Side-chain swaps in a nanobody against SSC5D

The target is a sequence from the soluble scavenger receptor cysteine-rich domain-containing protein SSC5D of the lancelet Branchiostoma floridae. The site is mostly loops, with a short helix and part of a strand. The binder is a nanobody, numbered sequentially along its chain rather than by an antibody scheme.

Target sequence: MICCLGTVRLVGGNSEFEGRVEINRGGVWGTICDGNWGIEEAQVVCREIGHGGAVAAFGSAHYSQGSGTIWLNNVDCAGNEDSLSTCPLLSDVTNTCTHADDAGVQCRGW

Starting nanobody: QVQLQESGGGLVQAGGSLRLSCAASGQTFGIYIMGWFRQAPGKEREFVALIYLSNGATYYADSVQGRFTISRDNAETTVYLQMNSLKPEDTAVYYCAAIYPTSRYSNELDFYWGQGTQVTVSS

The predicted pose of the binder on its target:
Amino acid sequence: MICCLGTVRLVGGNSEFEGRVEINRGGVWGTICDGNWGIEEAQVVCREIGHGGAVAAFGSAHYSQGSGTIWLNNVDCAGNEDSLSTCPLLSDVTNTCTHADDAGVQCRGW
Amino acid sequence: QVQLQESGGGLVQAGGSLRLSCAASGQTFGIYIMGWFRQAPGKEREFVALIYLSNGATYYADSVQGRFTISRDNAETTVYLQMNSLKPEDTAVYYCAAIYPTSRYSNELDFYWGQGTQVTVSS
């Protein structure tokens, strides 16, 4: 059954509660760079996908490199948002990033 | 609304080359990303290539990496897809997309599509 498509998923972790964060835009899954990627962003991701609170945020492709497009960099969540898509971006995105900079999270699961 | 006009499609022999163009007009201010997607009969639309207009960064699907090149005209909102070493599996309708931020206070994106241009690669 395909319902409203999930727009966030975790890939490459040791369990369903951790992994590289991938997001869907326009039907295309892509990755997020680790600029400004911290616990606030992890909290939003974990809450959005129903995996409870965040344990940690990771950069530098901790959960291995993804492929394809990189959708976002410098995501700046306050931590209380219900969806990653509502977090603003920092205004200046001048640095080039690669999949060596892919962001990930570890969720509590509860 | 932005208007997107693709051109350059056609019939080509395997191993050949084509260059697609996509000219954007109308509401072109604020386009964040432009790119190419394709859809073969009976398959879902798939990503081919994107270019970020702010910094020129490019991204490619694995299936076209090294064979296709996306580029842009800096003076115009026009992007190109140079397709080399074409294979029969590249046969598809190729769609240009213009991608906008929905709001400056979120990271959601709005996609606008052209009408598509047919590329057919024969062996």
């Amino acid at each position: 059954m395909i319902c409203c498509l999930g727009t966030v998923r975790l890939v490459g972790g040791n369990s369903e509660f951790e992994g590289r964060v991938e997001i869907n835009r326009g039907g295309v899954w892509g990755t997020i760079c680790d600029g400004n990627w911290g616990i606030e962003e992890a909290q939003v991701v974990c809450r959005e996908i129903g995996h409870g609170g965040a344990v940690a945020a990771f950069g530098s492709a901790h959960y291995s490199q993804g492929s394809g497009t990189i959708w976002l960099n410098n995501v700046d969540c306050a931590g209380n948002e219900d969806s990653l898509s509502t977090c603003p971006l920092l205004s200046d995105v001048t640095n080039t990033c690669t999949h060596a900079d892919d962001a990930g999270v570890q969720c509590r699961g509860w | 609304q932005v208007q997107l006009q693709e051109s350059g499609g056609g019939l080509v022999q395997a191993g050949g080359s084509l260059r697609l163009s996509c000219a954007a007009s109308g509401q072109t201010f604020g386009i964040y990303i432009m790119g190419w997607f394709r859809q073969a009969p009976g398959k879902e639309r798939e990503f081919v290539a994107l270019i970020y207009l702010s910094n020129g960064a490019t991204y490619y699907a694995d299936s076209v990496q090294g064979r296709f090149t996306i580029s842009r005209d800096n003076a115009e909102t026009t992007v190109y897809l140079q397709m080399n070493s074409l294979k029969p599996e590249d046969t598809a309708v190729y769609y240009c997309a213009a991608i906008y931020p929905t709001s400056r206070y979120s990271n959601e994106l709005d996609f606008y599509w052209g009408q598509g241009t047919q590329v057919t690669v024969s062996s």

On the target, the site includes Arg25 to Val28, the loop around Trp71, and the stretch from Leu84 to Cys97. Every structure and effect described here comes from computational prediction, and none is measured. Each round is built on and compared with the baseline, the best design so far.

Round 1 puts phenylalanine in place of the binder's Tyr52, a CDR2 residue hydrogen-bonded to the backbone of target Ile70. The predicted affinity exceeds that of the starting design, and the swap is kept. Phe52 packs against target Thr69 and Asn95, while binder Asn107 gains a backbone hydrogen bond to target Arg25. The hydroxyl seems dispensable, and removing it may let the binder settle better.

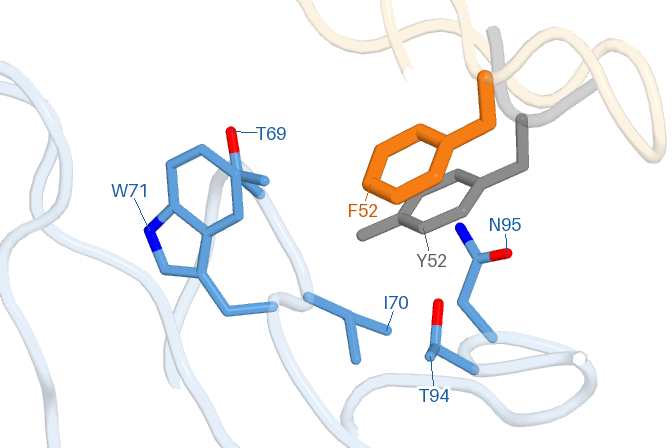
Phenylalanine in place of Tyr52 near target Thr69, Ile70 and Asn95, with the old side chain gray, the new one orange and target residues blue. In every panel, a dashed line is a polar contact in that particular model; the discussion ignores those that don't recur across predictions.

Round 2 tries methionine in place of Phe111, which lies in CDR3 against target Arg25 and Gly26. In terms of predicted binding, this makes the binder far inferior to the baseline. No reliable bound arrangement emerges, so the new contacts are unknown. A flat ring probably covers this arginine and glycine surface in a way a flexible chain cannot.

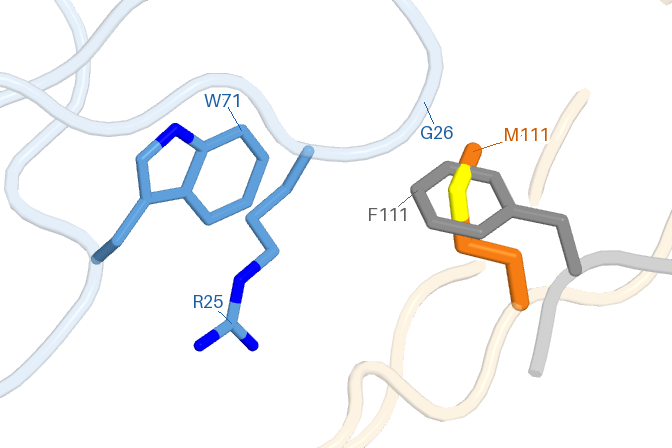
Methionine in place of Phe111, with target Arg25, Gly26 and Trp71.

Round 3 has methionine in place of Ile33, a CDR1 residue resting on target Trp71. The binder carrying it is predicted to underperform the baseline. Met33 still meets Trp71, but other contacts shift: binder Tyr59 gains a hydrogen bond to the backbone of target Cys97, while binder Asn107 loses its backbone bond to Arg25 and Phe52 leaves Thr69. The losses may outweigh the gains.

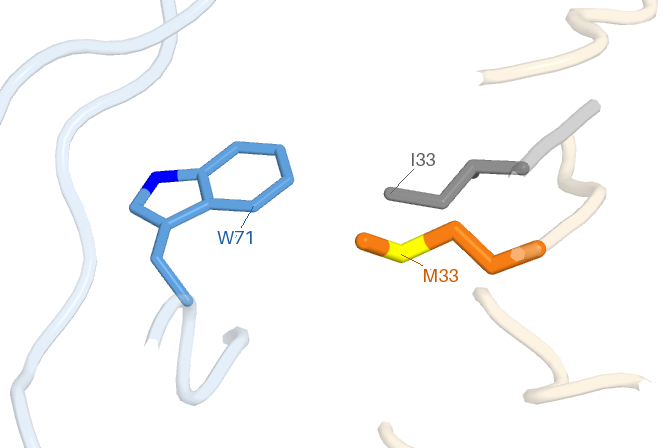
Methionine in place of Ile33, beside target Trp71.

Round 4 sets glutamate in place of Asp110, a CDR3 residue with no lasting target contact. The computed result is a large setback. Glu110 makes no lasting contact either, so the interface offers no explanation. The shorter aspartate may help shape the loop between binder Leu109 and Phe111, which both touch the target.

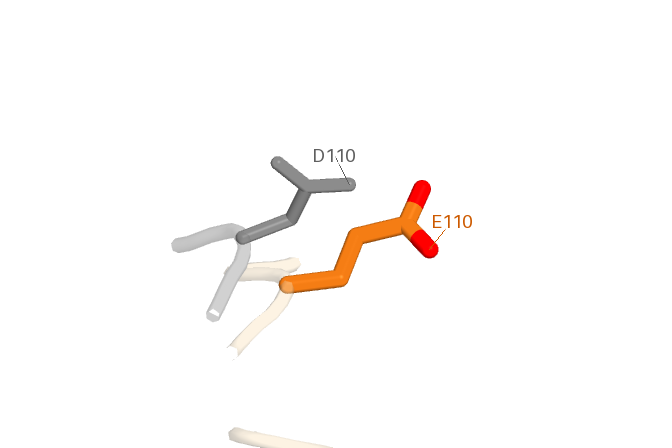
Glutamate in place of Asp110, with no target residue close enough to draw.

Round 5 puts leucine in place of Ala57, which only grazes target Asn95 from CDR2. The predicted affinity trails that of the baseline. Leu57 finds no steady partner, so the added hydrophobic bulk apparently has nothing to pack against at this polar edge.

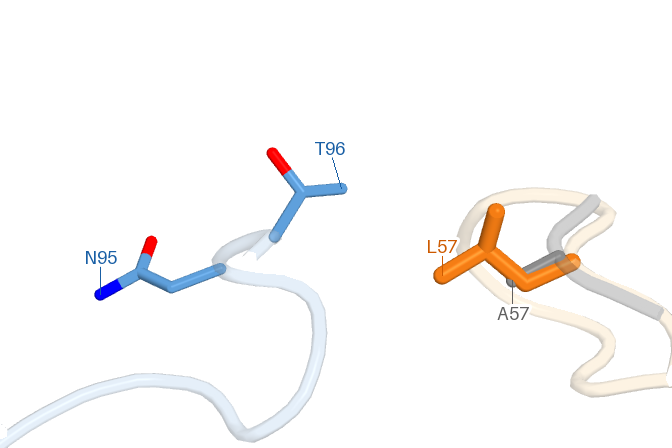
Leucine in place of Ala57, near target Asn95 and Thr96.

Round 6 combines methionine in place of Ile33, the residue on target Trp71, with leucine in place of Pro101, a CDR3 residue without a steady contact. The pair is predicted to make the binder superior to the baseline, and both swaps are carried forward. Met33 stays on Trp71 and Leu101 reaches target Leu89. Binder Tyr32 now hydrogen-bonds to the Trp71 backbone, Ile99 packs on Trp71 and Tyr59 bonds to the Cys97 backbone, though Phe52 leaves Thr69. Since Met33 alone fared worse, the gain probably comes from Leu101, by itself or in concert with Met33.

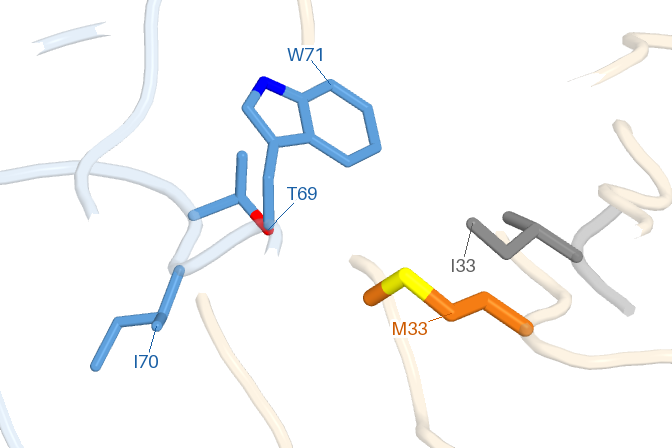
Methionine in place of Ile33, with target Thr69, Ile70 and Trp71.

Round 7 tries tryptophan in place of Leu53, a CDR2 residue that does not regularly touch the target. This binder is expected to outperform the baseline, and it becomes the new one. Trp53 has no regular target contact either, which leaves the gain unexplained. An effect on the binder's own loops is one possibility.

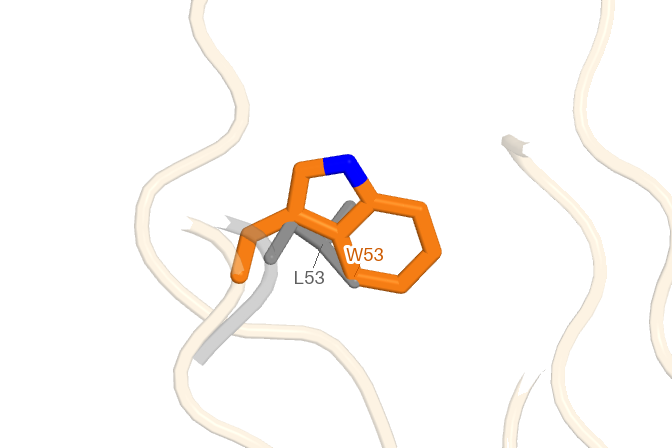
Tryptophan in place of Leu53, with no target residue within drawing range.

Round 8 has isoleucine in place of Asn107. This CDR3 asparagine hydrogen-bonds to target Arg25 and to the backbone of Leu84, Ser85 and Cys87, and packs against Leu72, Ser85 and Leu89. The prediction is a large setback. Ile107 fills the same pocket and also touches Val75 and Pro88, but keeps only the backbone pairing with Ser85. Although leucines line the pocket, its backbone groups appear to need an amide partner, and extra hydrophobic contact does not compensate.

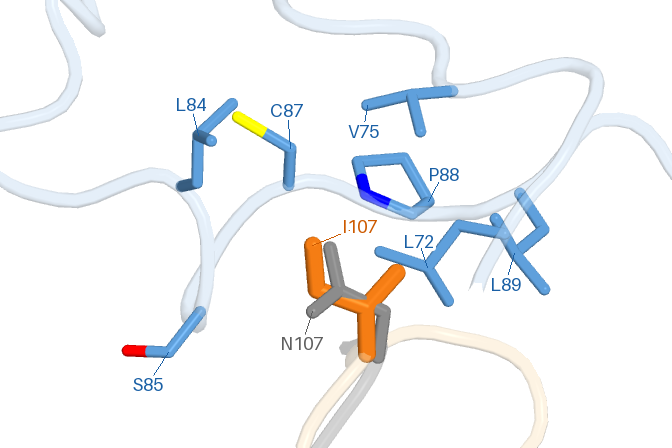
Isoleucine in place of Asn107, among target Leu72, Val75, Leu84, Ser85, Cys87 and Leu89.

Round 9 sets leucine in place of Met33, which lies against target Trp71. The modelled affinity falls below that of the baseline. Leu33 also packs on Trp71, so the contacts do not account for the drop. Taken with round 3, this suggests that the exact shape matters here, and that the best shape may depend on neighboring residues.

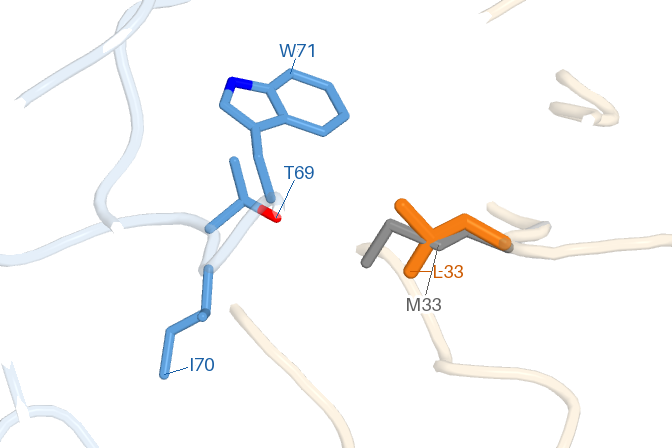
Leucine in place of Met33, with target Thr69, Ile70 and Trp71.

Round 10 puts asparagine in place of Phe52, which by now has no persistent target contact. For predicted binding, the variant is on par with the baseline, and Phe52 stays. Asn52 is likewise out of contact, and binder Tyr59 loses its bond to target Cys97 at no evident cost. The ring seems unnecessary at this stage, so the gain in round 1 may have come more from removing tyrosine than from adding phenylalanine.

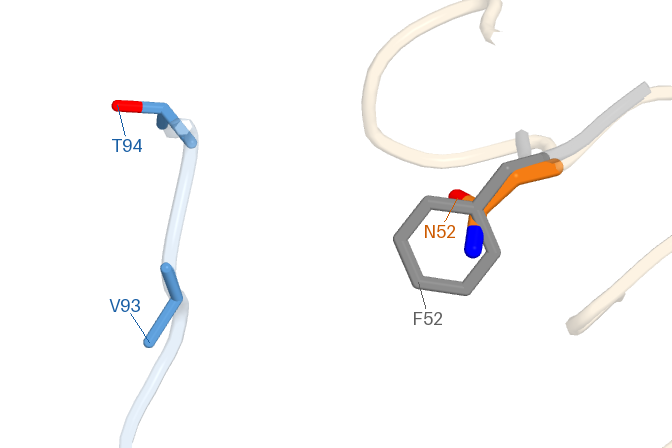
Asparagine in place of Phe52, near target Val93 and Thr94.

Round 11 pairs arginine in place of Tyr32 with proline in place of Met33. In CDR1, the tyrosine bonds to the backbone of target Trp71 and packs on Leu89, and the methionine rests on Trp71. The binder carrying both is predicted to fall far short of the baseline. It has no dependable modelled position on the target. A charge beside a hydrophobic patch or a proline constraining the loop could each do harm, and this round cannot separate them.

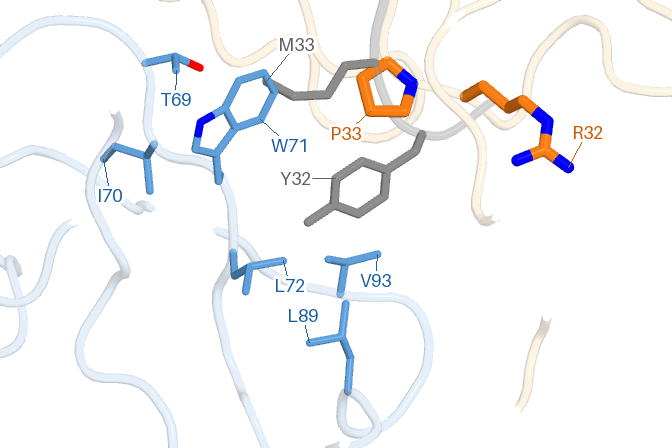
Arginine in place of Tyr32 and proline in place of Met33, laid onto the earlier design's pose near target Trp71, Leu72 and Leu89.

Round 12 tries aspartate in place of Asn55, a CDR2 residue hydrogen-bonded to the backbone of target Thr94. The computed change is about neutral, and Asn55 stays. Asp55 loses that bond and only brushes target Asn95 and Thr96. The bond is probably worth little, perhaps because water can replace it at the rim.

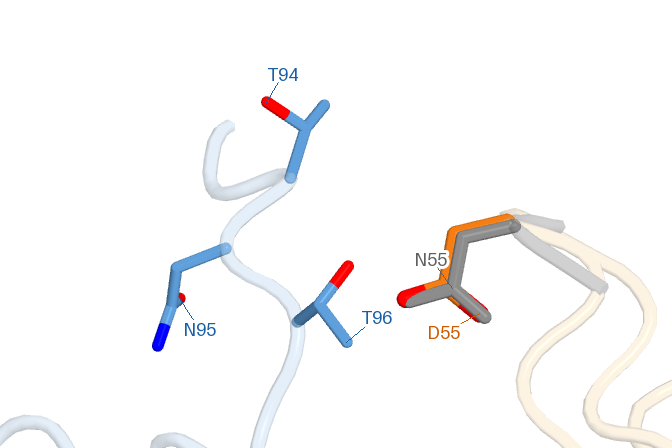
Aspartate in place of Asn55, beside target Thr94, Asn95 and Thr96.

Round 13 has valine in place of Tyr32, the residue spanning the backbone of target Trp71 and the side chain of Leu89. The predicted affinity lags far behind that of the baseline. Val32 makes only glancing contact with target Val93. Binder Ile99 also leaves Trp71, Leu101 leaves Leu89, and Asn107 loses its backbone pairing with Cys87. The long ring and its hydroxyl seem to organize this cluster, which could also explain part of round 11.

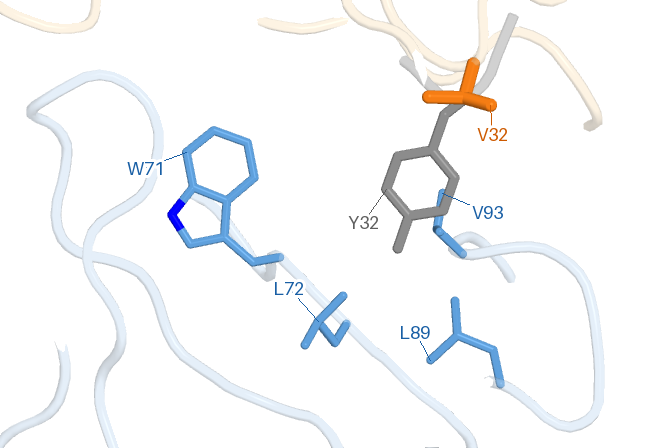
Valine in place of Tyr32, with target Trp71, Leu89 and Val93.

Round 14 makes two CDR3 swaps: valine in place of Ile99, which packs on target Trp71, and phenylalanine in place of Tyr105, which skims Thr86, Cys87 and Pro88. Together they leave predicted binding level with the baseline, and neither is kept. Val99 no longer reaches Trp71, while Phe105 skims the same residues as before. Unless the swaps offset each other, neither the Ile99 contact nor the Tyr105 hydroxyl matters much.

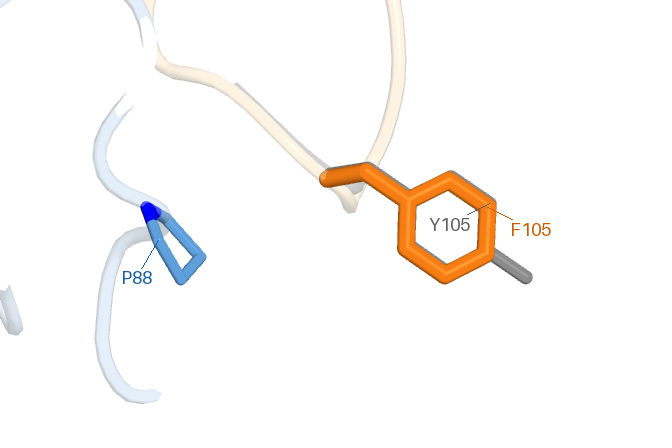
Phenylalanine in place of Tyr105, near target Pro88.

Round 15 sets arginine in place of Asn55, the partner of the target's Thr94 backbone. This binder is expected to perform far below the baseline. Arg55 only grazes target Val93 and Asn95, and binder Tyr59 loses its bond to Cys97. Both lost hydrogen bonds were dispensable in earlier rounds, so arginine's length or positive charge is the likelier cause.

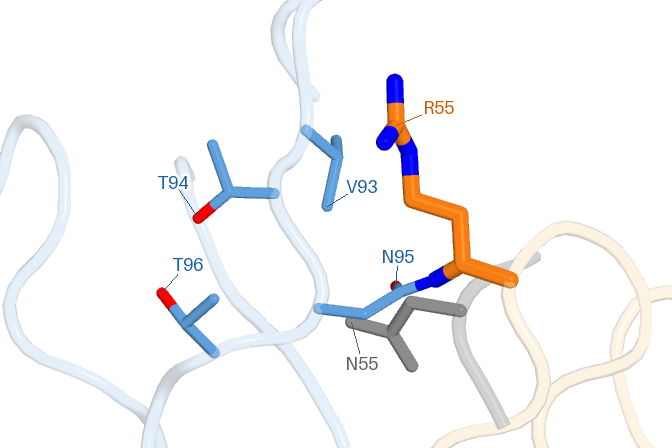
Arginine in place of Asn55, along target Val93 to Thr96.

Round 16 puts proline in place of Leu101, which packs on target Leu89, restoring the starting residue. The predicted outcome is a large setback. Pro101 has no stable contact, binder Tyr32 comes off Leu89, and the bonds from Tyr59 to target Cys97 and from the Asn107 backbone to target Arg25 disappear. This isolates the value of Leu101, which probably both covers Leu89 and steadies its neighbors.

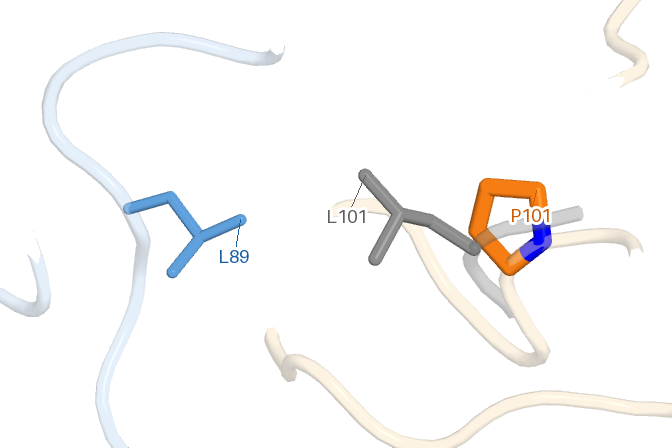
Proline in place of Leu101, beside target Leu89.

The best design overall is the one from round 7, carrying Met33, Phe52, Trp53 and Leu101. It is predicted to bind far better than the start, with a confidently modelled interface.

Final nanobody: QVQLQESGGGLVQAGGSLRLSCAASGQTFGIYMMGWFRQAPGKEREFVALIFWSNGATYYADSVQGRFTISRDNAETTVYLQMNSLKPEDTAVYYCAAIYLTSRYSNELDFYWGQGTQVTVSS

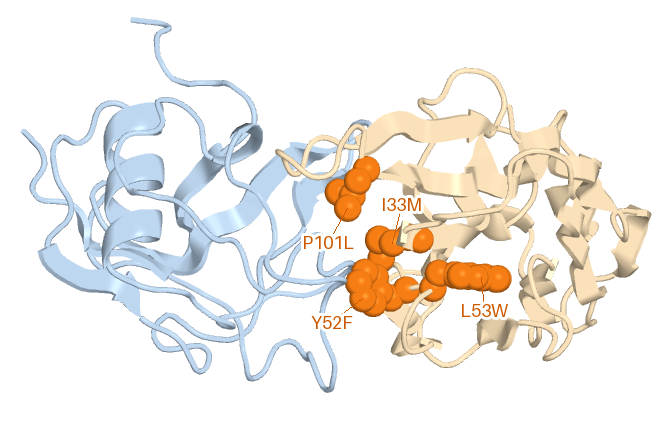
The whole final complex, with the target pale blue, the binder pale orange and the side chains that differ from the start as orange spheres.

The predictions favor a binder that covers the target's Trp71 and Leu89 with nonpolar side chains while satisfying the backbone nearby. On the binder, that means tyrosine at 32, leucine at 101 and a well-fitting hydrophobic residue at 33, where methionine beats leucine once Leu101 is present. They favor asparagine at 107 for target Arg25 and the Leu84 to Cys87 backbone, and an aromatic ring at 111 over Arg25 and Gly26. Binder Phe37, Phe47, Leu50, Tyr59 and Leu109 also pack against the target but remain untested.

Away from those contacts, the predictions prefer Trp53 and Asp110 for reasons that are unclear, and accept phenylalanine or asparagine at 52 and asparagine or aspartate at 55. They argue against leucine at 57, arginine at 55, glutamate at 110 and proline at 101, and against giving up the rings at 32 and 111 or trading the amide at 107 for hydrophobic packing.